# Nanobody substitutions against a Nostoc ParB family protein

The starting design was a nanobody (VHH) modelled against a ParB/RepB/Spo0J family partition protein from Nostoc, possibly just one domain of it. The structures and binding effects described here all came from computation, not experiment.

Target: MTNIQIKERKVTELHPHPKNDSIYGDEDIEQLAQDIERSKWVKPLIVTPEGTIISEHRRWKAVSSLGWVTVPVEEKEFTDEIAELEALLVLVK

Starting nanobody: EVQLVESGGGLVQAGESLRLSCAASGSLSNSGEVGWYRQPPGKQREGVAAIYISGYIQYAESVKGRFAISKANAKNTVYLQMNSLRPEDTAVYYCKVFKGGSSYWGQGTQVTVSS

Co-folded model of the target and the binder:
């Protein structure tokens, strides 16, 4: 059984992955923000210890606009750049 | 509620520069995103540049190295410096603020780049 540790990180300490240079459409993020405001919950983001977001960029944008101070994250360390890029390609949405 | 007014658009020749300004009716602090989008003729609106709450700045690949976004919180104003303009940069440019779970948009300013 794998134990997953969920931490809280300040939203201002996180940033998009440099290779994720898509700028998303606002309509999807506005609905997501409304859903988050209603549920008061977000799926934990996957980030590096340095604060680079690997997955759930849209949720980070949404909670940031809502004034959240922290967001739940799962921190993952990658041993090299190729492994990190592979994770970005699989987990970015 | 945030009201946004863009200015600085116009007609220029390829290779020239323009600076766009966007005045906000309220504070730009604590905004999740402040940025610029553009809508080229006959195409969907696309993102150009954004400043996120963390201070991180993102650019569309097509404008990297030519455009620079900045904001002056004391003036409630965001800028887009557009250098080395190309005909494909022709579009209506919109200022956007994403705050409180809502997007606020300006009216748009036309930028036309002739060859």

Numbering is sequential along each chain, without an antibody scheme. The binder's CDR2 lay across the target's His15–Pro16 loop and helical residues Trp60, Lys61 and Ser64. In CDR3, Phe98 rested against the target's Ile29, Lys61 and Ser65, while Lys96 formed a salt bridge with target Asp26. The binder's Glu33 and Glu61 sat near like charges, the target's Asp26 and Asp21 respectively. All substitutions below were in the binder.

## 1. Ser54→Ile and Tyr56→Asn

The binder bearing these CDR2 substitutions was predicted to fall far short of the starting design. Ser54 had contacted the target's Thr12 and hydrogen-bonded to its Leu14 backbone, while Tyr56 covered target His15 and Pro16. The variant could not be placed reliably. Crowding by isoleucine or loss of the aromatic ring might have been responsible.

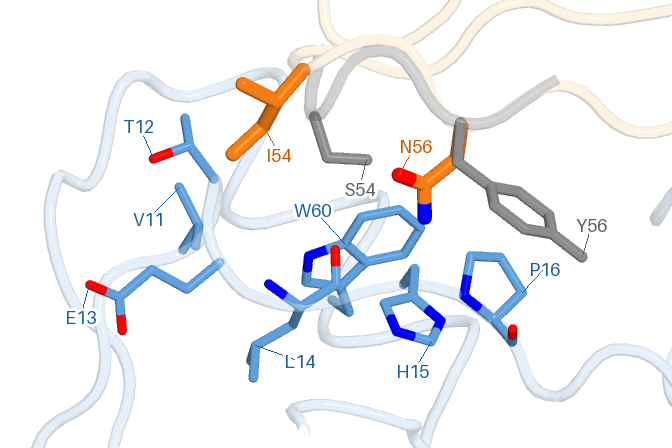
Ser54→Ile and Tyr56→Asn laid onto the earlier pose near target Thr12, Leu14, His15 and Pro16, with old side chains gray, new ones orange and target residues blue. The close-ups each come from a single predicted structure, whose polar contacts are dashed; the text counts only contacts that most of the models share.

## 2. Ile53→Gln and Gly100→Leu

This pair seemed to diminish predicted affinity. Ile53 in CDR2 had leaned against the target's Ser64, and Gly100 in CDR3 had made a backbone-to-backbone hydrogen bond with target Ser65. No dependable binding geometry emerged. Glutamine may have weakened a nonpolar contact, or leucine may have hindered the backbone's approach.

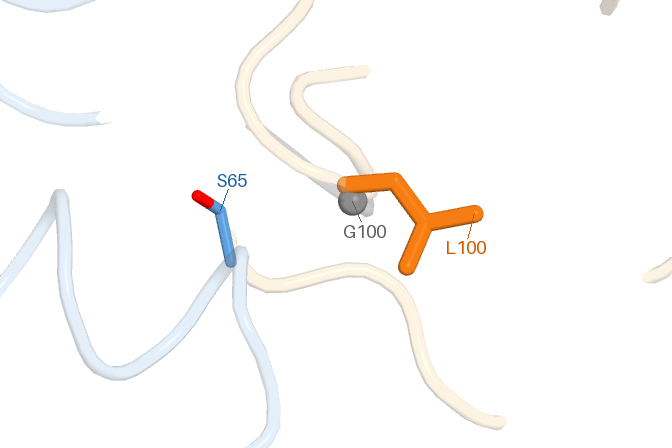
Gly100→Leu beside target Ser65.

## 3. Tyr59→Lys and Gly101→Trp

This variant was predicted to bind much worse, and its placement was uncertain. Tyr59 in CDR2 had made no steady target contact, whereas the Gly101 backbone in CDR3 had hydrogen-bonded to the target's Ser65. Tryptophan could have disturbed that loop, although Tyr59 may also have supported the nanobody's own fold.

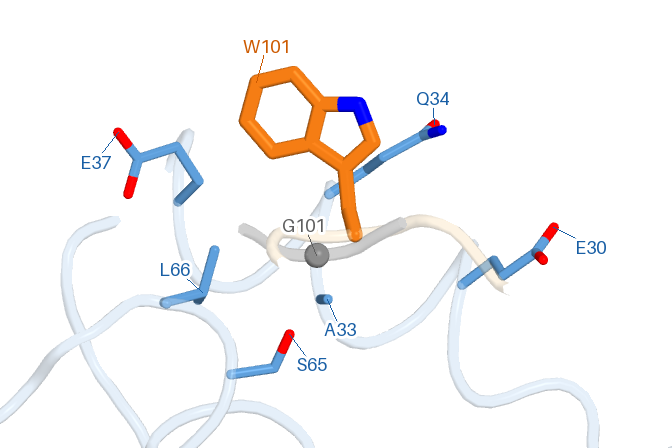
Gly101→Trp near target Glu30, Ala33, Ser65 and Leu66.

## 4. Ser54→Gly and Ser102→Arg

Relative to the running best, this pair seemed to favor complex formation in the model, and both substitutions were kept. Gly54 gave up serine's hydrogen bond to target Leu14 and only grazed target Thr12. Arg102 in CDR3, like the serine before it, merely brushed target Glu30.

Nearby, Ile53 gained contact with the target's Trp60, while Lys96 lost its close packing against target Asp26. Glycine may have let CDR2 settle, or arginine may have complemented the acidic surface from a distance.

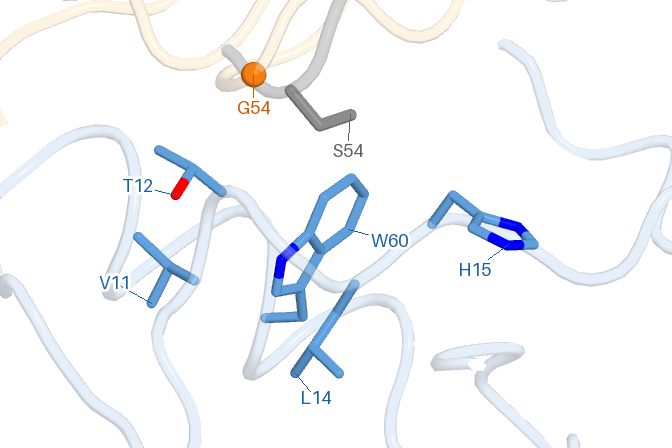
Ser54→Gly near target Thr12, Leu14 and Trp60.

## 5. Gly100→Pro and Ser103→Thr

The binder bearing these CDR3 substitutions badly underperformed the running best in the prediction, with no trustworthy pose. Gly100 had been bonded to the target's Ser65 backbone, and Ser103 to target Glu30 through both backbone and side chain. Proline was the likelier cause, since it restricts backbone angles and has no amide hydrogen to donate.

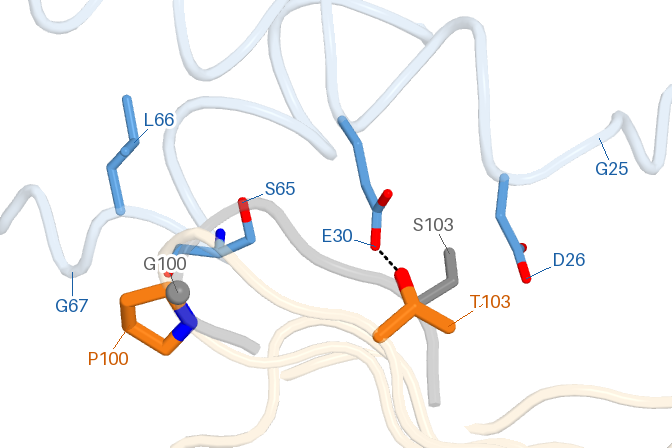
Gly100→Pro and Ser103→Thr with target Asp26, Glu30 and Ser65.

## 6. Gly32→Tyr and Tyr52→Trp

Together, these seemed to diminish predicted affinity sharply. Gly32 in CDR1 had just reached the target's Ser64 and Ser65, and Tyr52 in CDR2 had nestled against target Pro16, Trp60 and Lys61. The variant's position was unresolved, and either larger side chain could have overfilled the interface.

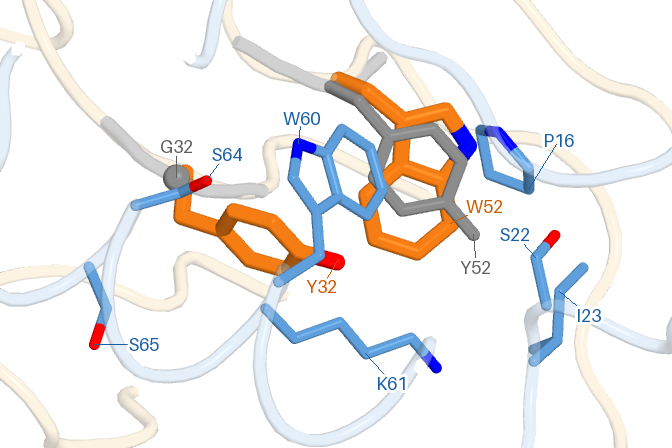
Gly32→Tyr and Tyr52→Trp near target Pro16, Trp60, Lys61, Ser64 and Ser65.

## 7. Gln58→Tyr

This CDR2 variant was predicted to bind about as well as the running best and was not kept. Glutamine had hydrogen-bonded to the target's Asn20 backbone and contacted its Ile23, whereas tyrosine lay against target Tyr24. Elsewhere, binder Tyr52 also reached Tyr24, framework Arg45 paired with target Asp26, and Ser103 lost a hydrogen bond to target Glu30. Gains and losses apparently balanced.

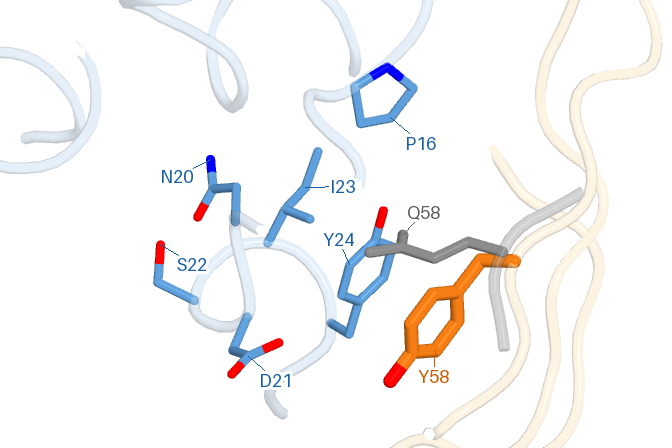
Gln58→Tyr near target Asn20, Ile23 and Tyr24.

## 8. Glu33→Tyr and Gly101→Tyr

Relative to the running best, this pair seemed to disfavor the modelled complex. Glu33 in CDR1 had by then formed a salt bridge with the target's Lys61, which neutral tyrosine only skimmed. Tyr101 traded glycine's bond to target Ser65 for contacts with target Ala33, Gln34 and Leu66.

Despite new contacts elsewhere, Ile53 lost target Trp60 and Phe98 lost target Lys61. The added surface apparently did not make up for a looser hold on that helix.

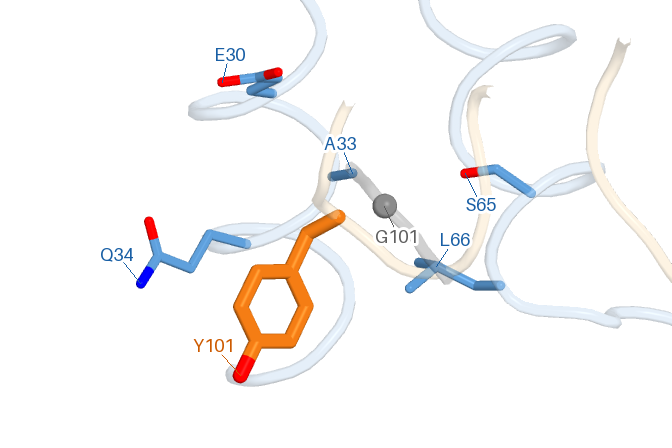
Gly101→Tyr near target Ala33, Gln34, Ser65 and Leu66.

## 9. Ile53→Leu and Gly100→Pro

The binder bearing this pair was predicted to underperform the running best by a wide margin and could not be positioned with confidence. Ile53 had fitted against the target's Val11, Trp60 and Ser64, and leucine kept the hydrophobicity but changed the shape. Pro100 had now appeared in two very poor designs, suggesting it disrupted the backbone bond to target Ser65, though it was never tested alone.

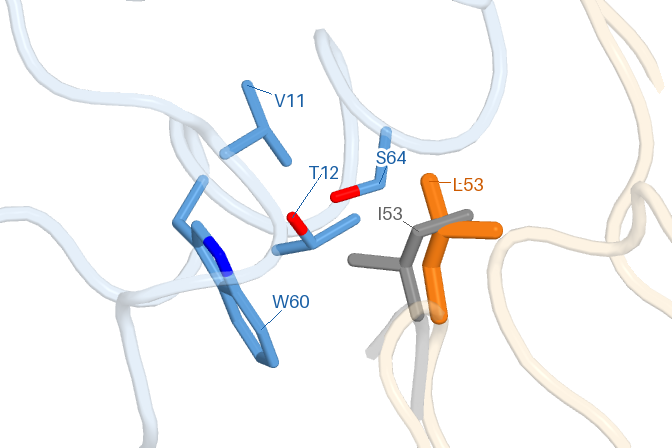
Ile53→Leu near target Val11, Trp60 and Ser64.

## 10. Lys99→Arg and Gly101→Tyr

These CDR3 substitutions seemed to lower predicted affinity. Lys99 had scarcely met the target's Ser65, while Arg99 bonded to it through its backbone. Tyr101 again lost glycine's Ser65 bond, this time reaching target Ala33, Gln34 and Glu37. As in design 8, other contacts formed, but Ile53 and Phe98 lost target Trp60 and Lys61 respectively. The repetition suggested that the tyrosine shifted the binder.

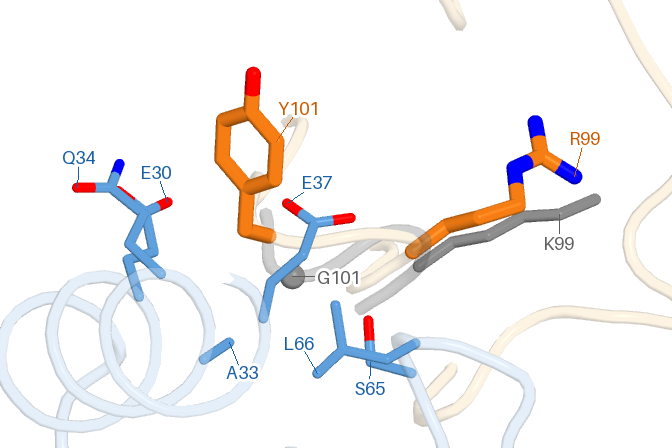
Lys99→Arg and Gly101→Tyr near target Ala33, Gln34, Glu37 and Ser65.

## 11. Gln58→Lys and Phe98→Leu

This variant was predicted to bind better, and it became the running best. In place of glutamine's bond to target Asn20, Lys58 hydrogen-bonded to the target's Pro18 backbone and Tyr24, and lay along its Pro16, Ile23 and Tyr24. Lysine's long chain and terminal amine plausibly suited this mix of nonpolar surface and backbone carbonyls.

Leu98 retained phenylalanine's contacts with target Ile29, Lys61 and Ser65, so a ring seemed unnecessary there. Tyr52 gained target Ile23, and Ser103 lost a bond to target Glu30. Neither substitution could be credited alone.

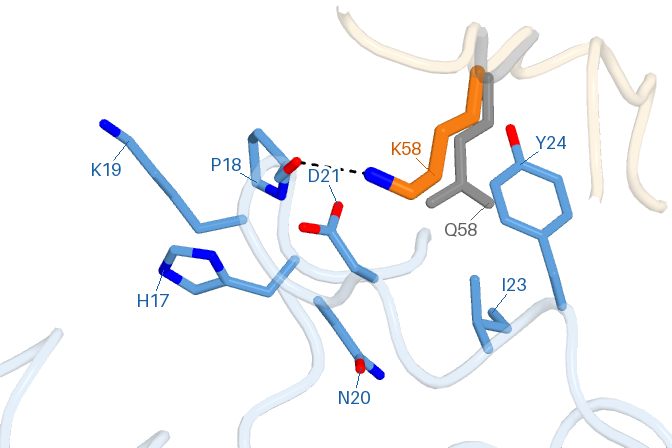
Gln58→Lys near target Pro18, Asn20, Ile23 and Tyr24.

## 12. Gly32→Ala

Relative to the running best, this CDR1 substitution seemed to favor the computed complex, and it was carried forward. Glycine had made only glancing contact with the target's Lys61, Ser64 and Ser65. Alanine sat snugly against both serines, and Gly101 gained a backbone-to-backbone bond with Ser65. The added methyl probably filled a small gap beside the helix.

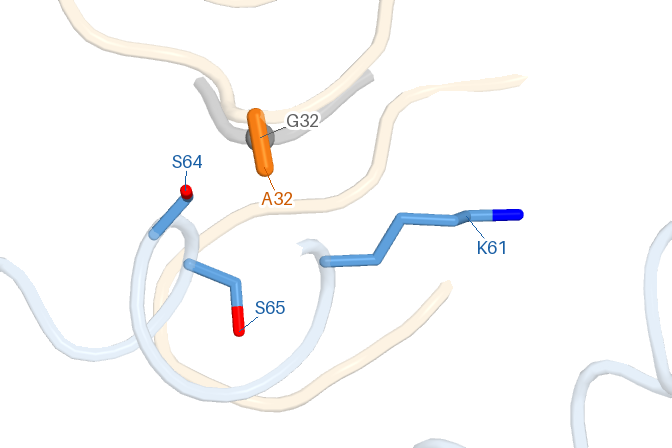
Gly32→Ala near target Lys61, Ser64 and Ser65.

## 13. Leu98→Pro and Ser103→Thr

The binder bearing this pair came out far behind the running best in the prediction. Pro98 lost leucine's contacts with the target's Ile29 and Lys61 and hardly reached its Ser65. Gly101 also lost a bond to Ser65, and Lys58 left target Pro16. Thr103 kept serine's backbone bond to target Glu30 and added contact there, so the short, rigid proline looked the likelier problem.

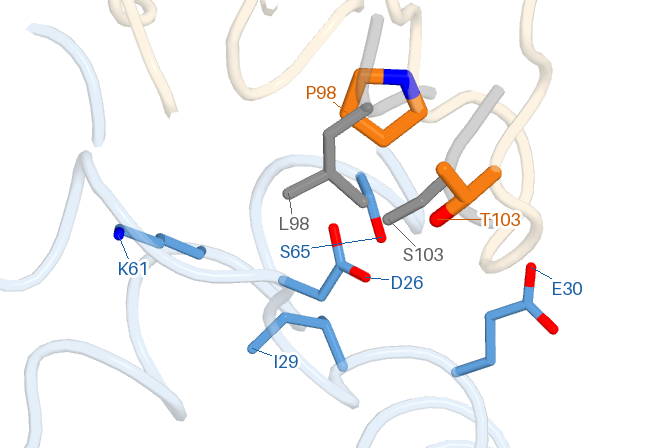
Leu98→Pro and Ser103→Thr with target Ile29, Glu30, Lys61 and Ser65.

## 14. Lys58→Gln and Ser103→Thr

This pair seemed to leave predicted affinity intact and was not adopted. In the running best, Lys58 contacted the target's Pro16, bonded to its Pro18 and Asn20 backbones, and formed a salt bridge with its Asp21. Glutamine kept the Asn20 bond and touched target Ile23, while Thr103 again added contact with target Glu30. Either the lysine's charge mattered little or threonine offset its loss.

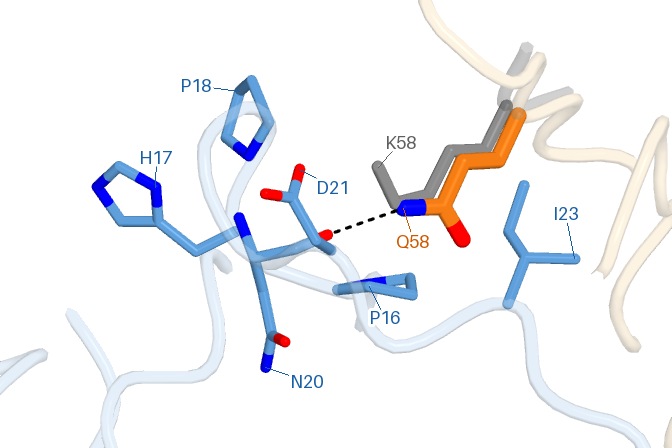
Lys58→Gln near target Pro18, Asn20, Asp21 and Ile23.

## 15. Lys58→Arg and Gly100→Ser

This variant was predicted to bind about as well, so the running best stood. Arg58 preserved the salt bridge with the target's Asp21 and bonded to its His17, Pro18 and Asn20 backbones, though the richer network brought no clear gain. Ser100 maintained glycine's backbone bond to target Ser65, suggesting that a small side chain fitted there.

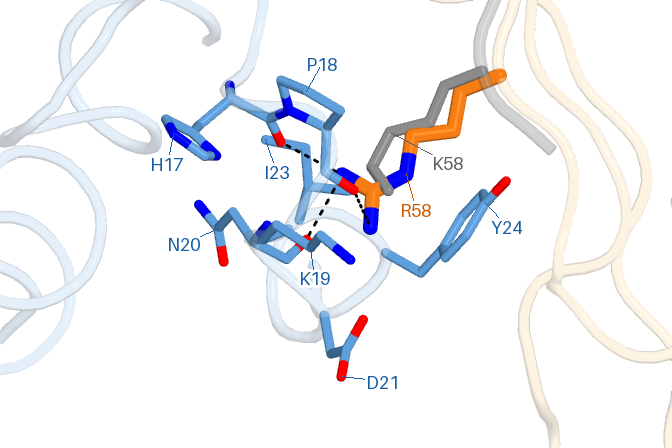
Lys58→Arg near target His17, Pro18, Asn20 and Asp21.

## 16. Asn30→Gly and Ser103→Arg

Relative to the running best, this pair seemed to favor binding in the model, and both were kept. Arg103 retained serine's backbone bond to the target's Glu30, stretched along its Asp26, Glu27, Ile29 and Glu30, and formed a salt bridge with Asp26. In CDR1, Asn30 had made no steady contact, and Gly30 just grazed target Ser64.

The gain came even though Gly101 lost its backbone-to-backbone bond with target Ser65 and binder Glu33 neared the like-charged Asp26. A long cation on an acidic patch was the likeliest explanation, although glycine may have contributed.

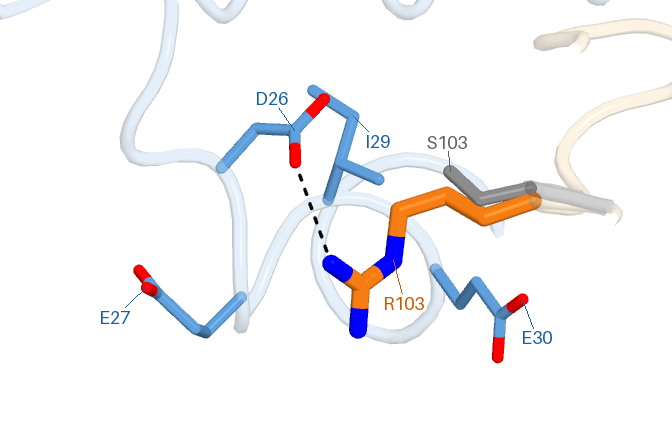
Ser103→Arg near target Asp26, Glu27, Ile29 and Glu30.

## 17. Ala32→Phe and Ile57→Pro

The binder bearing this pair was predicted to do far worse than the running best. Phe32 added the target's Trp60 and Lys61 to alanine's contacts, but Tyr52 lost Lys61, and Ile53 lost target Trp60 and Ser64. Lys58 and Gly101 gained hydrogen bonds, evidently too little to compensate. Position 57 made no steady target contact with either side chain. The ring may have displaced CDR2, or proline may have distorted that loop from within.

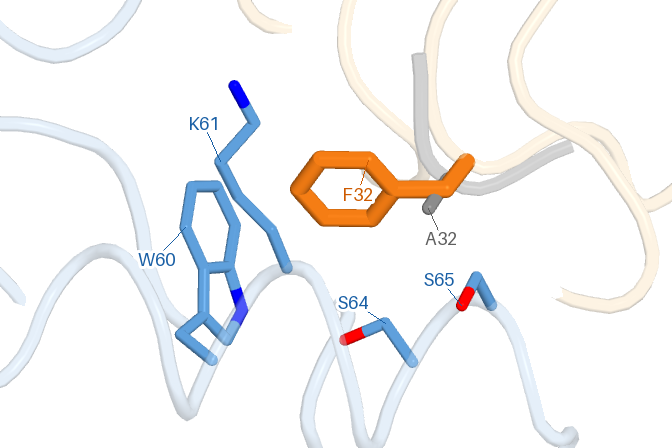
Ala32→Phe near target Trp60, Lys61, Ser64 and Ser65.

## What this target wants from a binder

Design 16 was the overall best, with a confidently modelled interface and far better predicted binding than the start. It carried Asn30→Gly, Gly32→Ala, Ser54→Gly, Gln58→Lys, Phe98→Leu, Ser102→Arg and Ser103→Arg.

Final nanobody: EVQLVESGGGLVQAGESLRLSCAASGSLSGSAEVGWYRQPPGKQREGVAAIYIGGYIKYAESVKGRFAISKANAKNTVYLQMNSLRPEDTAVYYCKVLKGGRRYWGQGTQVTVSS

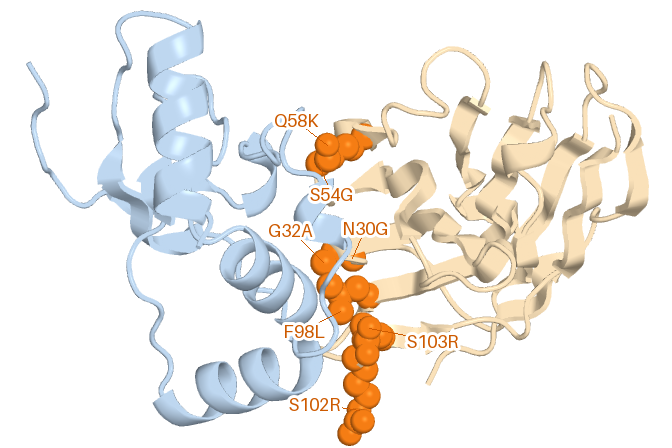
The whole final complex, with the target pale blue, the binder pale orange and side chains that differ from the start as orange spheres.

The predictions favored a close fit against the target's Trp60–Ser65 helix, carried by binder Tyr52, Ile53 and Leu98, with a small alanine at 32 and Glu33 paired with target Lys61. Glycines at 100 and 101 held target Ser65 through their backbones, and serine appeared acceptable at 100.

Along the target's loop, the favored design had Tyr56 over His15 and Pro16, glycine at 54 and lysine at 58, though position 58 also accommodated glutamine, arginine and tyrosine. The acidic stretch from target Asp26 to Glu30 was best matched by positive side chains, binder Lys96 and Arg103.

The predictions disfavored designs with proline at 57, 98 or 100, aromatic rings at 32 or 101, or replacements for Ile53. Those substitutions all came in pairs, so individual blame remained an inference. Extra contacts did not pay off when the binder also lost contacts with target Trp60 and Lys61.